# Nanobody substitutions against an anti-sigma factor antagonist

Target, an anti-sigma factor antagonist: MIGPSSFRVDVALDTDVHRLRLVGELDLDGAADLRSALAACFARPSGRVVLDLWGLRFCDCAGLNVLLEAKDTADSIGTELCVEGACAQVSRLFALTGAGGRFTAGVRSRLPRIA

Starting nanobody, numbered sequentially along the chain: EVQLLESGGGLVQPGGSLRLSCAASGFTLSDNSLSWVRQAPGKGPEWVSGINGYFDIIYYADSVQGRFTISRDNSKNTLYLQMNSLRAEDTAVYYCARVNWYLSKGRPRPLGIDSRGQGTLVTVSS

The predicted pose of the binder on its target:
Amino acid sequence: MIGPSSFRVDVALDTDVHRLRLVGELDLDGAADLRSALAACFARPSGRVVLDLWGLRFCDCAGLNVLLEAKDTADSIGTELCVEGACAQVSRLFALTGAGGRFTAGVRSRLPRIA
Amino acid sequence: EVQLLESGGGLVQPGGSLRLSCAASGFTLSDNSLSWVRQAPGKGPEWVSGINGYFDIIYYADSVQGRFTISRDNSKNTLYLQMNSLRAEDTAVYYCARVNWYLSKGRPRPLGIDSRGQGTLVTVSS
Repeated sequence: MIGPSSFRVDVALDTDVHRLRLVGELDLDGAADLRSALAACFARPSGRVVLDLWGLRFCDCAGLNVLLEAKDTADSIGTELCVEGACAQVSRLFALTGAGGRFTAGVRSRLPRIA
Repeated sequence: EVQLLESGGGLVQPGGSLRLSCAASGFTLSDNSLSWVRQAPGKGPEWVSGINGYFDIIYYADSVQGRFTISRDNSKNTLYLQMNSLRAEDTAVYYCARVNWYLSKGRPRPLGIDSRGQGTLVTVSS
């Protein structure tokens, strides 16, 4: 009844922006799949990678560690890593660990840069 | 501009073989996920086979497993589908498609079509 019984990551690679949509519950088992999808993205460098978290219902410390590793990798290769749409549980995890400041939020991308 | 051009379709007897080709331009095959999709008259589209260029992982629909073989030639930027032991139910328009994909339980699978060609008709009839 509820979506996937575990975790999946949807991958859309584009010229300027790579988008990863996380769906389900990200724990130790899902971390391996997310690492593999991120590796595919970073093998094709772009200006931006967007993590779409609207479908992510849960993330534990194993999942958070993968996101932080991805941010370190993105920084090292000059790619911007952005996060969109965290639910309450995930947002609270980010706040408790101080991780929220590491990511460029989708709200930031809506601020007028020119106007 | 992404373009995909299928060829190699035709009329073949049951038990026969055909090889489909898909010439890609505007992107590199080895950096992408590609699938063959078929649509029989009056039916919805069906995933047939695909290859994920990042993991070199190939999948086949149960209905074609053991009879069809997907391959690619990166130097020609061309995808192939070898179809053996053809049956009447294989009759369809075959499309080559660049696809978005998802990863679950260690396996990349097709999610949806980003772009596709015009298709090539395969008719299997006695």

All structures and outcomes here are computational predictions, not laboratory measurements.

1. Problem: Binder Tyr54 touches target Leu13, Ala40 and Arg44, while binder Trp101 and Leu103 pair backbones with target Val11 and Val9, respectively. What does Tyr54Met/Trp101Glu/Leu103Lys do? Solution: It is predicted to bind far worse, and the starting design remains the current lead. No reliable complex emerges. Charged side chains plausibly suit this nonpolar stretch poorly, though no substitution is tested alone.

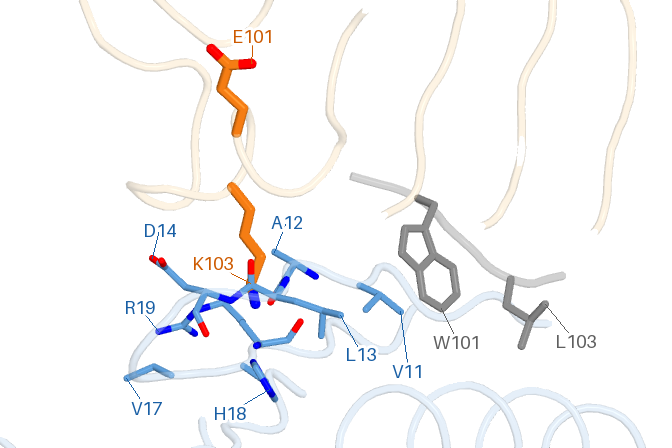
Leu103Lys/Trp101Glu is overlaid on the starting pose near target Val11, Ala12 and Leu13, with old side chains gray, new ones orange and target residues blue. Each close-up shows one of several predicted models, with close polar atoms joined by dashes; the text counts only contacts that most of the models share.

2. Problem: Binder Leu103 rests against target Asp33 and Ser36. Binder Ser104 hydrogen-bonds to the backbone of target Phe7, and the binder's Gly106 backbone bonds to target Asp33. How does Leu103Asp/Ser104Gly/Gly106Ala fare? Solution: The predicted loss is large, and the binding position becomes uncertain. Aspartate may repel target Asp33, and glycine lacks serine's hydrogen-bonding hydroxyl.

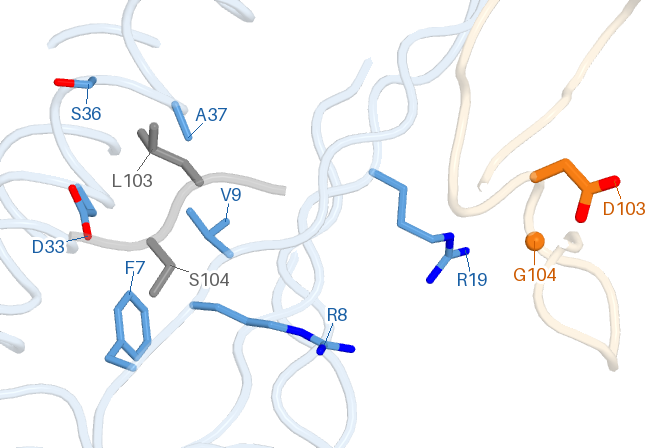
Leu103Asp/Ser104Gly is overlaid on the starting pose near target Phe7, Val9 and Asp33.

3. Problem: Binder Asn100, Ser104 and Leu111 touch target Ala12, Arg8 and Asp10, respectively, and binder Trp101 covers target Val11 and Ala40. What follows from Asn100Val/Trp101Asp/Ser104Asn/Leu111Lys? Solution: Predicted affinity is much lower, with no dependable placement. Replacing a broad aromatic ring with a small acid probably sacrifices hydrophobic packing, although the other substitutions may contribute.

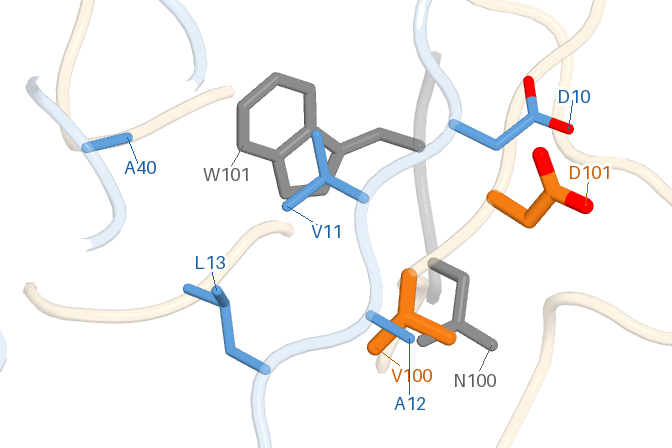
Trp101Asp/Asn100Val is superimposed on the starting pose beside target Val11, Ala12 and Ala40.

4. Problem: Binder Tyr54 and Trp101 share target Ala40, while binder Leu103 and Gly106 meet target Asp33. What is expected of Tyr54Ser/Trp101Arg/Leu103Tyr/Gly106Lys? Solution: The variant is predicted to be severely damaging. Its contacts cannot be assigned, but losing two aromatic rings around the same alanine could strip away much of the nonpolar contact.

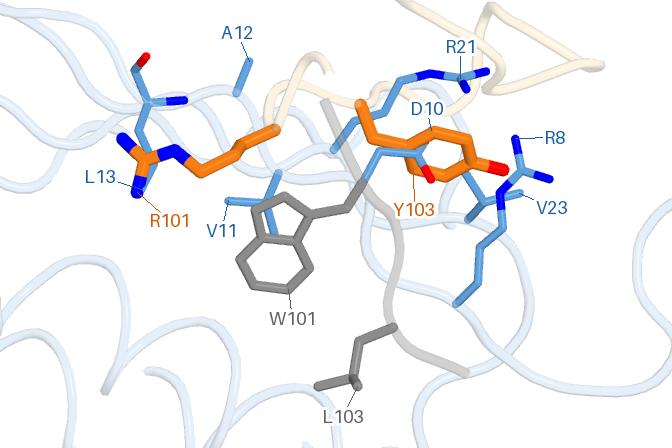
Leu103Tyr/Trp101Arg is overlaid on the starting pose near target Arg8, Asp10 and Val11.

5. Problem: Binder Asn32 grazes target Arg44, which binder Tyr54 also contacts. Binder Tyr102 lies against target Arg8 and Asp10, and binder Gly106 bonds to target Asp33. How does Asn32Ser/Tyr54Arg/Tyr102Arg/Gly106Ala compare? Solution: It is predicted to bind far worse than the current lead and finds no convincing orientation. Both new arginines replace rings that lay beside target arginines, so repulsion is a possible cause.

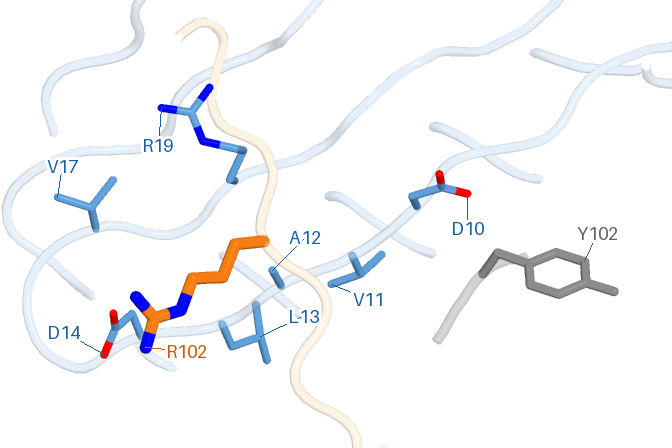
Tyr102Arg is superimposed on the starting pose near target Asp10, Val11 and Ala12.

6. Problem: Binder Asn100, Leu103, Ser104 and Leu111 contact target Ala12, Asp33, Arg8 and Asp10, respectively. What does Asn100Asp/Leu103Tyr/Ser104Asp/Leu111Phe bring? Solution: It brings a large predicted loss and leaves the geometry in doubt. The added acids may be unwelcome near the target's aspartates, and the rings may crowd sites that fit leucine.

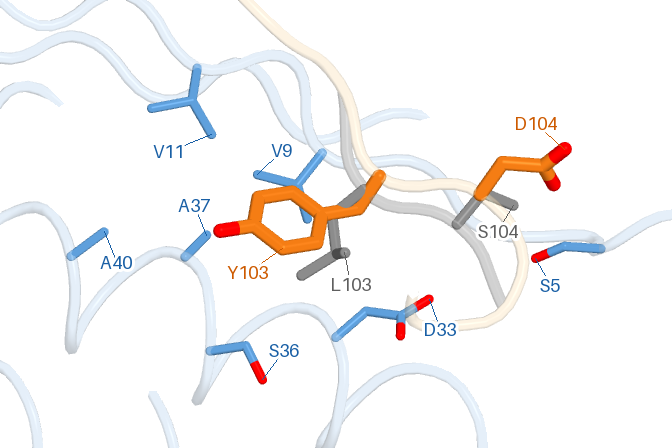
Leu103Tyr/Ser104Asp is shown with target Val9, Asp33 and Ser36.

7. Problem: Binder Asn32 brushes target Arg44, binder Leu103 meets target Asp33 and Ser36, and binder Ser104 bonds to target Phe7. How does Asn32Gln/Leu103Gln/Ser104Leu perform? Solution: The combination is predicted to be strongly deleterious. No trustworthy structure results, but making position 103 polar and position 104 nonpolar may undo both packing and a hydrogen bond.

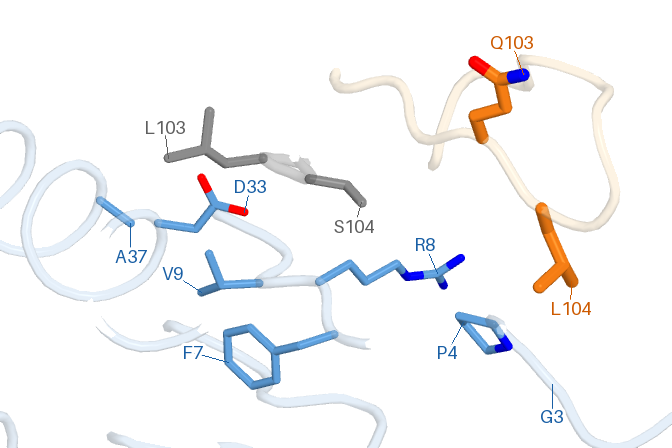
Leu103Gln/Ser104Leu is overlaid on the starting pose beside target Phe7, Val9 and Asp33.

8. Problem: The binder's Asp31 backbone bonds to target Arg44, while binder Leu103, Ser104 and Leu111 touch target Asp33, Arg8 and Asp10, respectively. What happens with Asp31Ser/Leu103Glu/Ser104Gly/Leu111Val? Solution: Predicted affinity is far lower, and the interface is unresolved. As in variant 2, an acid near target Asp33 accompanies loss of the hydroxyl at 104, and either could matter.

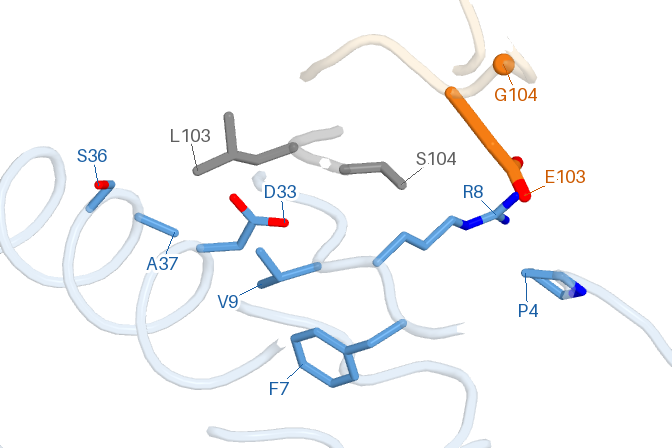
Leu103Glu/Ser104Gly is superimposed on the starting pose near target Phe7, Arg8 and Asp33.

9. Problem: Binder Asn32 skims target Arg44, and binder Asp114 has no stable partner. Binder Leu103 pairs backbones with target Val9 and touches target Asp33 and Ser36. What does Asn32Tyr/Leu103Ile/Asp114Gln do? Solution: It is predicted to bind far better and becomes the current lead. Binder Ile103 keeps the backbone pairing and the contact with target Asp33, but now leans on target Val9 instead of Ser36. Its beta-branched shape may suit an extended strand. Binder Tyr32 settles against target Leu13, whose backbone bonds to binder Gln114. Binder Tyr54 trades target Leu13 for Ala39 and Ala43, and binder Arg98 gains a salt bridge to target Asp14, perhaps freed by removal of the acid at 114. The three substitutions' contributions cannot be separated.

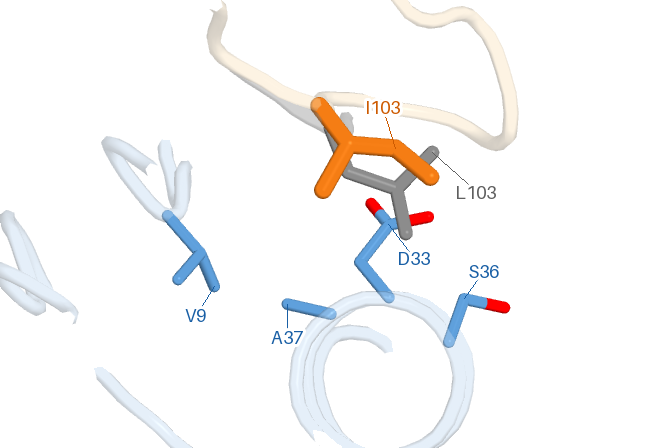
Leu103Ile is shown among target Val9, Asp33, Ser36 and Ala37.

10. Problem: Binder Phe55 rests on target Ser36, while binder Val99 makes no lasting target contact. How does Phe55Leu/Val99Ile fare? Solution: It is predicted to bind worse and is not kept. Binder Leu55 only grazes the serine, and binder Ile99 gains no partner. Reduced packing or altered loop support could contribute, but the contacts do not settle the cause.

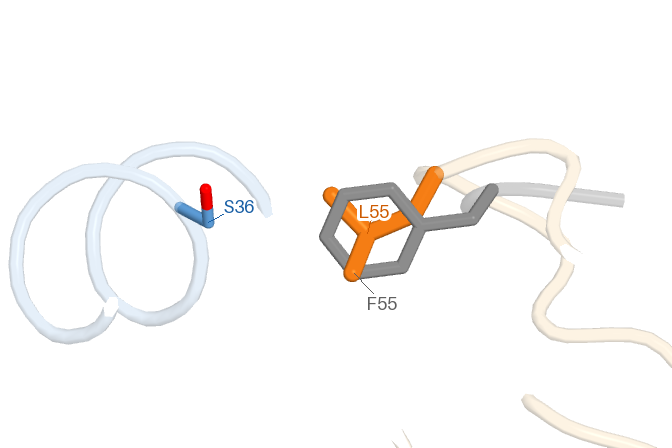
Phe55Leu is shown beside target Ser36.

11. Problem: In the current lead, binder Asp31 forms a salt bridge with target Arg44, binder Asn100 touches target Ala12, and binder Ile103 meets target Val9 and Asp33. What follows from Asp31Ile/Asn100Val/Ile103Tyr? Solution: A large predicted loss follows, without a credible bound arrangement. Isoleucine cannot maintain the salt bridge, and tyrosine may be too bulky at 103, consistent with variants 4 and 6.

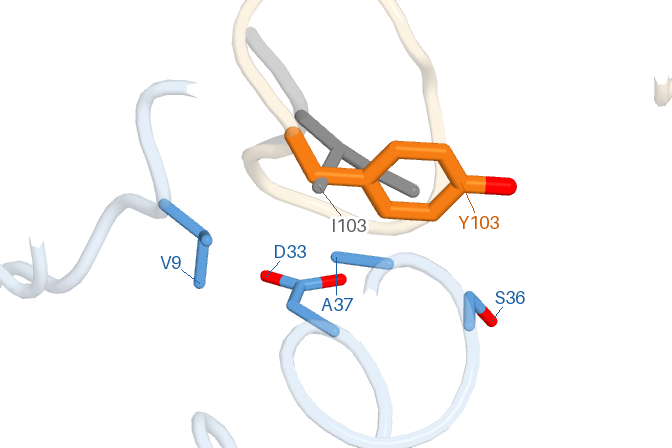
Ile103Tyr is shown with target Val9, Asp33 and Ser36.

12. Problem: Binder Asp56 and Ile57, in CDR2, have no persistent target contacts. What is the effect of Asp56Gly/Ile57Thr? Solution: The pair is predicted to be beneficial and joins the current lead. Neither new residue engages the target, so contacts do not explain the result. Glycine might let the loop adopt a more comfortable turn.

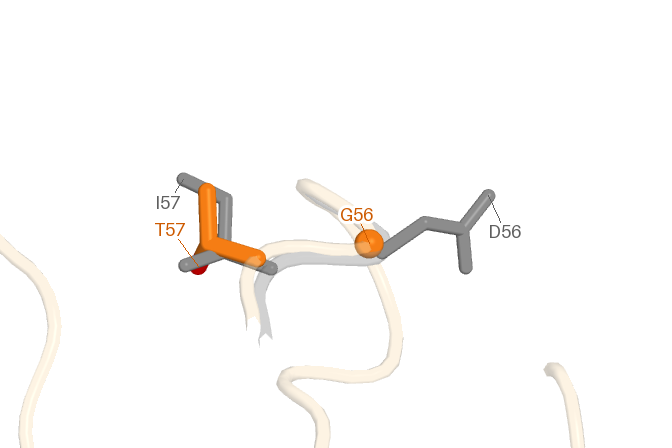
Asp56Gly/Ile57Thr is shown with no target residue near enough to draw.

13. Problem: Binder Lys105 bonds through its backbone to target Asp33, and binder Pro108 has no regular partner. How does Lys105Arg/Pro108Val compare? Solution: It is predicted to be neutral, so the current lead stands. Binder Arg105 retains the bond and also touches target Met1. A backbone interaction plausibly survives exchanging one long, positive side chain for another.

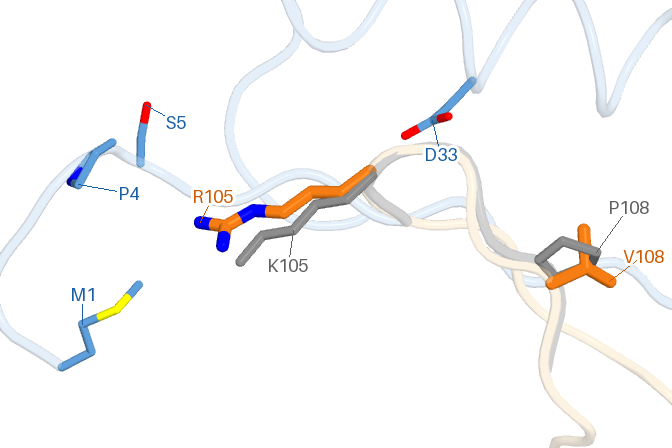
Lys105Arg/Pro108Val is shown with target Met1, Pro4 and Asp33.

14. Problem: Binder Asp31 and Tyr32 contact target Arg44 and Leu13, respectively. Binder Tyr102 lies against target Arg8 and Asp10, and binder Ser104 bonds to target Phe7. What does Asp31Asn/Tyr32Asp/Tyr102His/Ser104Asp do? Solution: It is predicted to be highly damaging. The salt bridge with target Arg44 passes from binder position 31 to Asp32, which gives up target Leu13. Binder His102 keeps tyrosine's partners. Binder Asp104 loses the hydrogen bond and sits near target Asp33, while binder Arg98 approaches target Arg44. Lost contacts and these two like-charge pairings probably outweigh the replacement bridge.

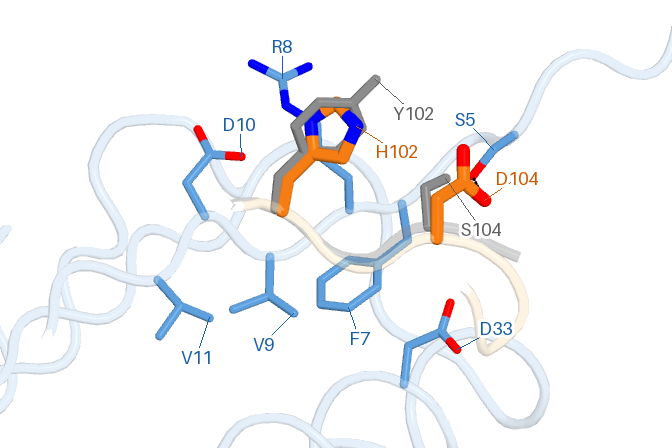
Tyr102His/Ser104Asp is shown near target Phe7, Arg8, Asp10 and Asp33.

15. Problem: Binder Phe55 touches target Ser36, and the binder's Gly106 backbone bonds to target Asp33. What is expected of Phe55Gln/Gly106Tyr? Solution: Predicted affinity is much lower, and the nanobody cannot be placed reliably. The loop may need glycine's small size or flexibility to reach the aspartate, although the substitution at 55 may also count.

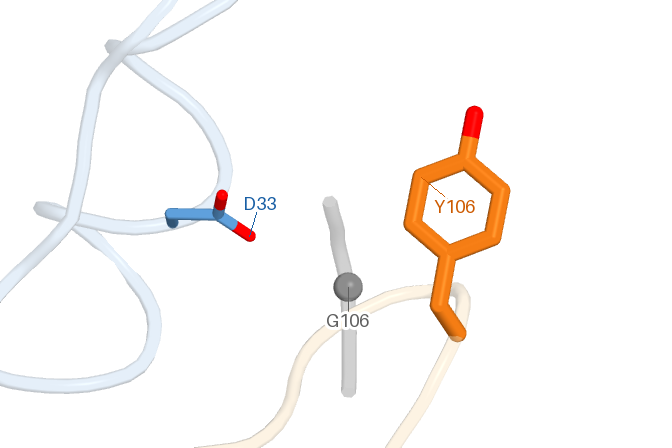
Gly106Tyr is overlaid on the current lead's pose beside target Asp33.

16. Problem: Binder Phe55 meets target Ser36, binder Lys105 bonds to target Asp33, and binder Pro108 and Gly112 lack stable target contacts. How does Phe55Leu/Lys105Arg/Pro108Val/Gly112Ser perform? Solution: It is predicted to be advantageous and becomes the current lead. Binder Leu55 brushes the target's serine, binder Arg105 keeps the backbone bond, and the other two gain no partner, leaving the predicted gain unexplained. Gly112Ser is the only previously untried substitution and might steady CDR3, but no variant isolates it.

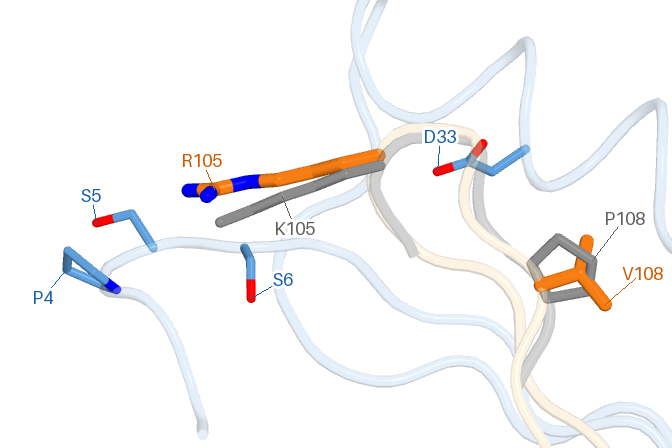
Lys105Arg/Pro108Val is shown near target Pro4, Ser5, Ser6 and Asp33.

The best design overall combines variants 9, 12 and 16 and is predicted to bind far better than the starting nanobody: EVQLLESGGGLVQPGGSLRLSCAASGFTLSDYSLSWVRQAPGKGPEWVSGINGYLGTIYYADSVQGRFTISRDNSKNTLYLQMNSLRAEDTAVYYCARVNWYISRGRVRPLSIQSRGQGTLVTVSS

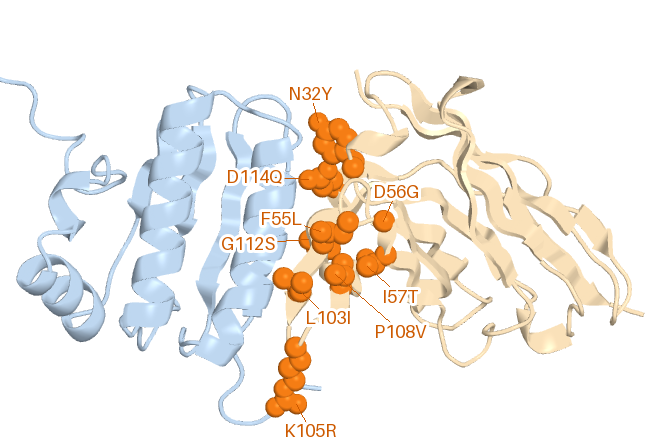
The final complex shows the target in pale blue and the binder in pale orange, with side chains that differ from the start as orange spheres.

The predictions favor a CDR3 that pairs backbones with the target strand at Val9 and Val11. On the binder, that means a large aromatic Trp101, a ring at 102 over target Arg8 and Asp10, and a branched, nonpolar Ile103. A small hydroxyl at binder position 104 reaches target Phe7, while the backbone of binder residues 105 and 106 holds target Asp33, with lysine or arginine tolerated at 105 and glycine preferred at 106.

Around this core, the favored design sets binder Tyr32 against target Leu13 and binder Tyr54 against the target's helical alanines. Binder Asp31 and Arg98 complement target Arg44 and Asp14, and neutral, polar binder Gln114 bonds to the target backbone. The predictions disfavor charges at binder positions 101 and 103, glutamine or tyrosine at 103, acids near target Asp33, and replacing binder Ser104 or Gly106. Each preference is inferred from substitutions made in combination.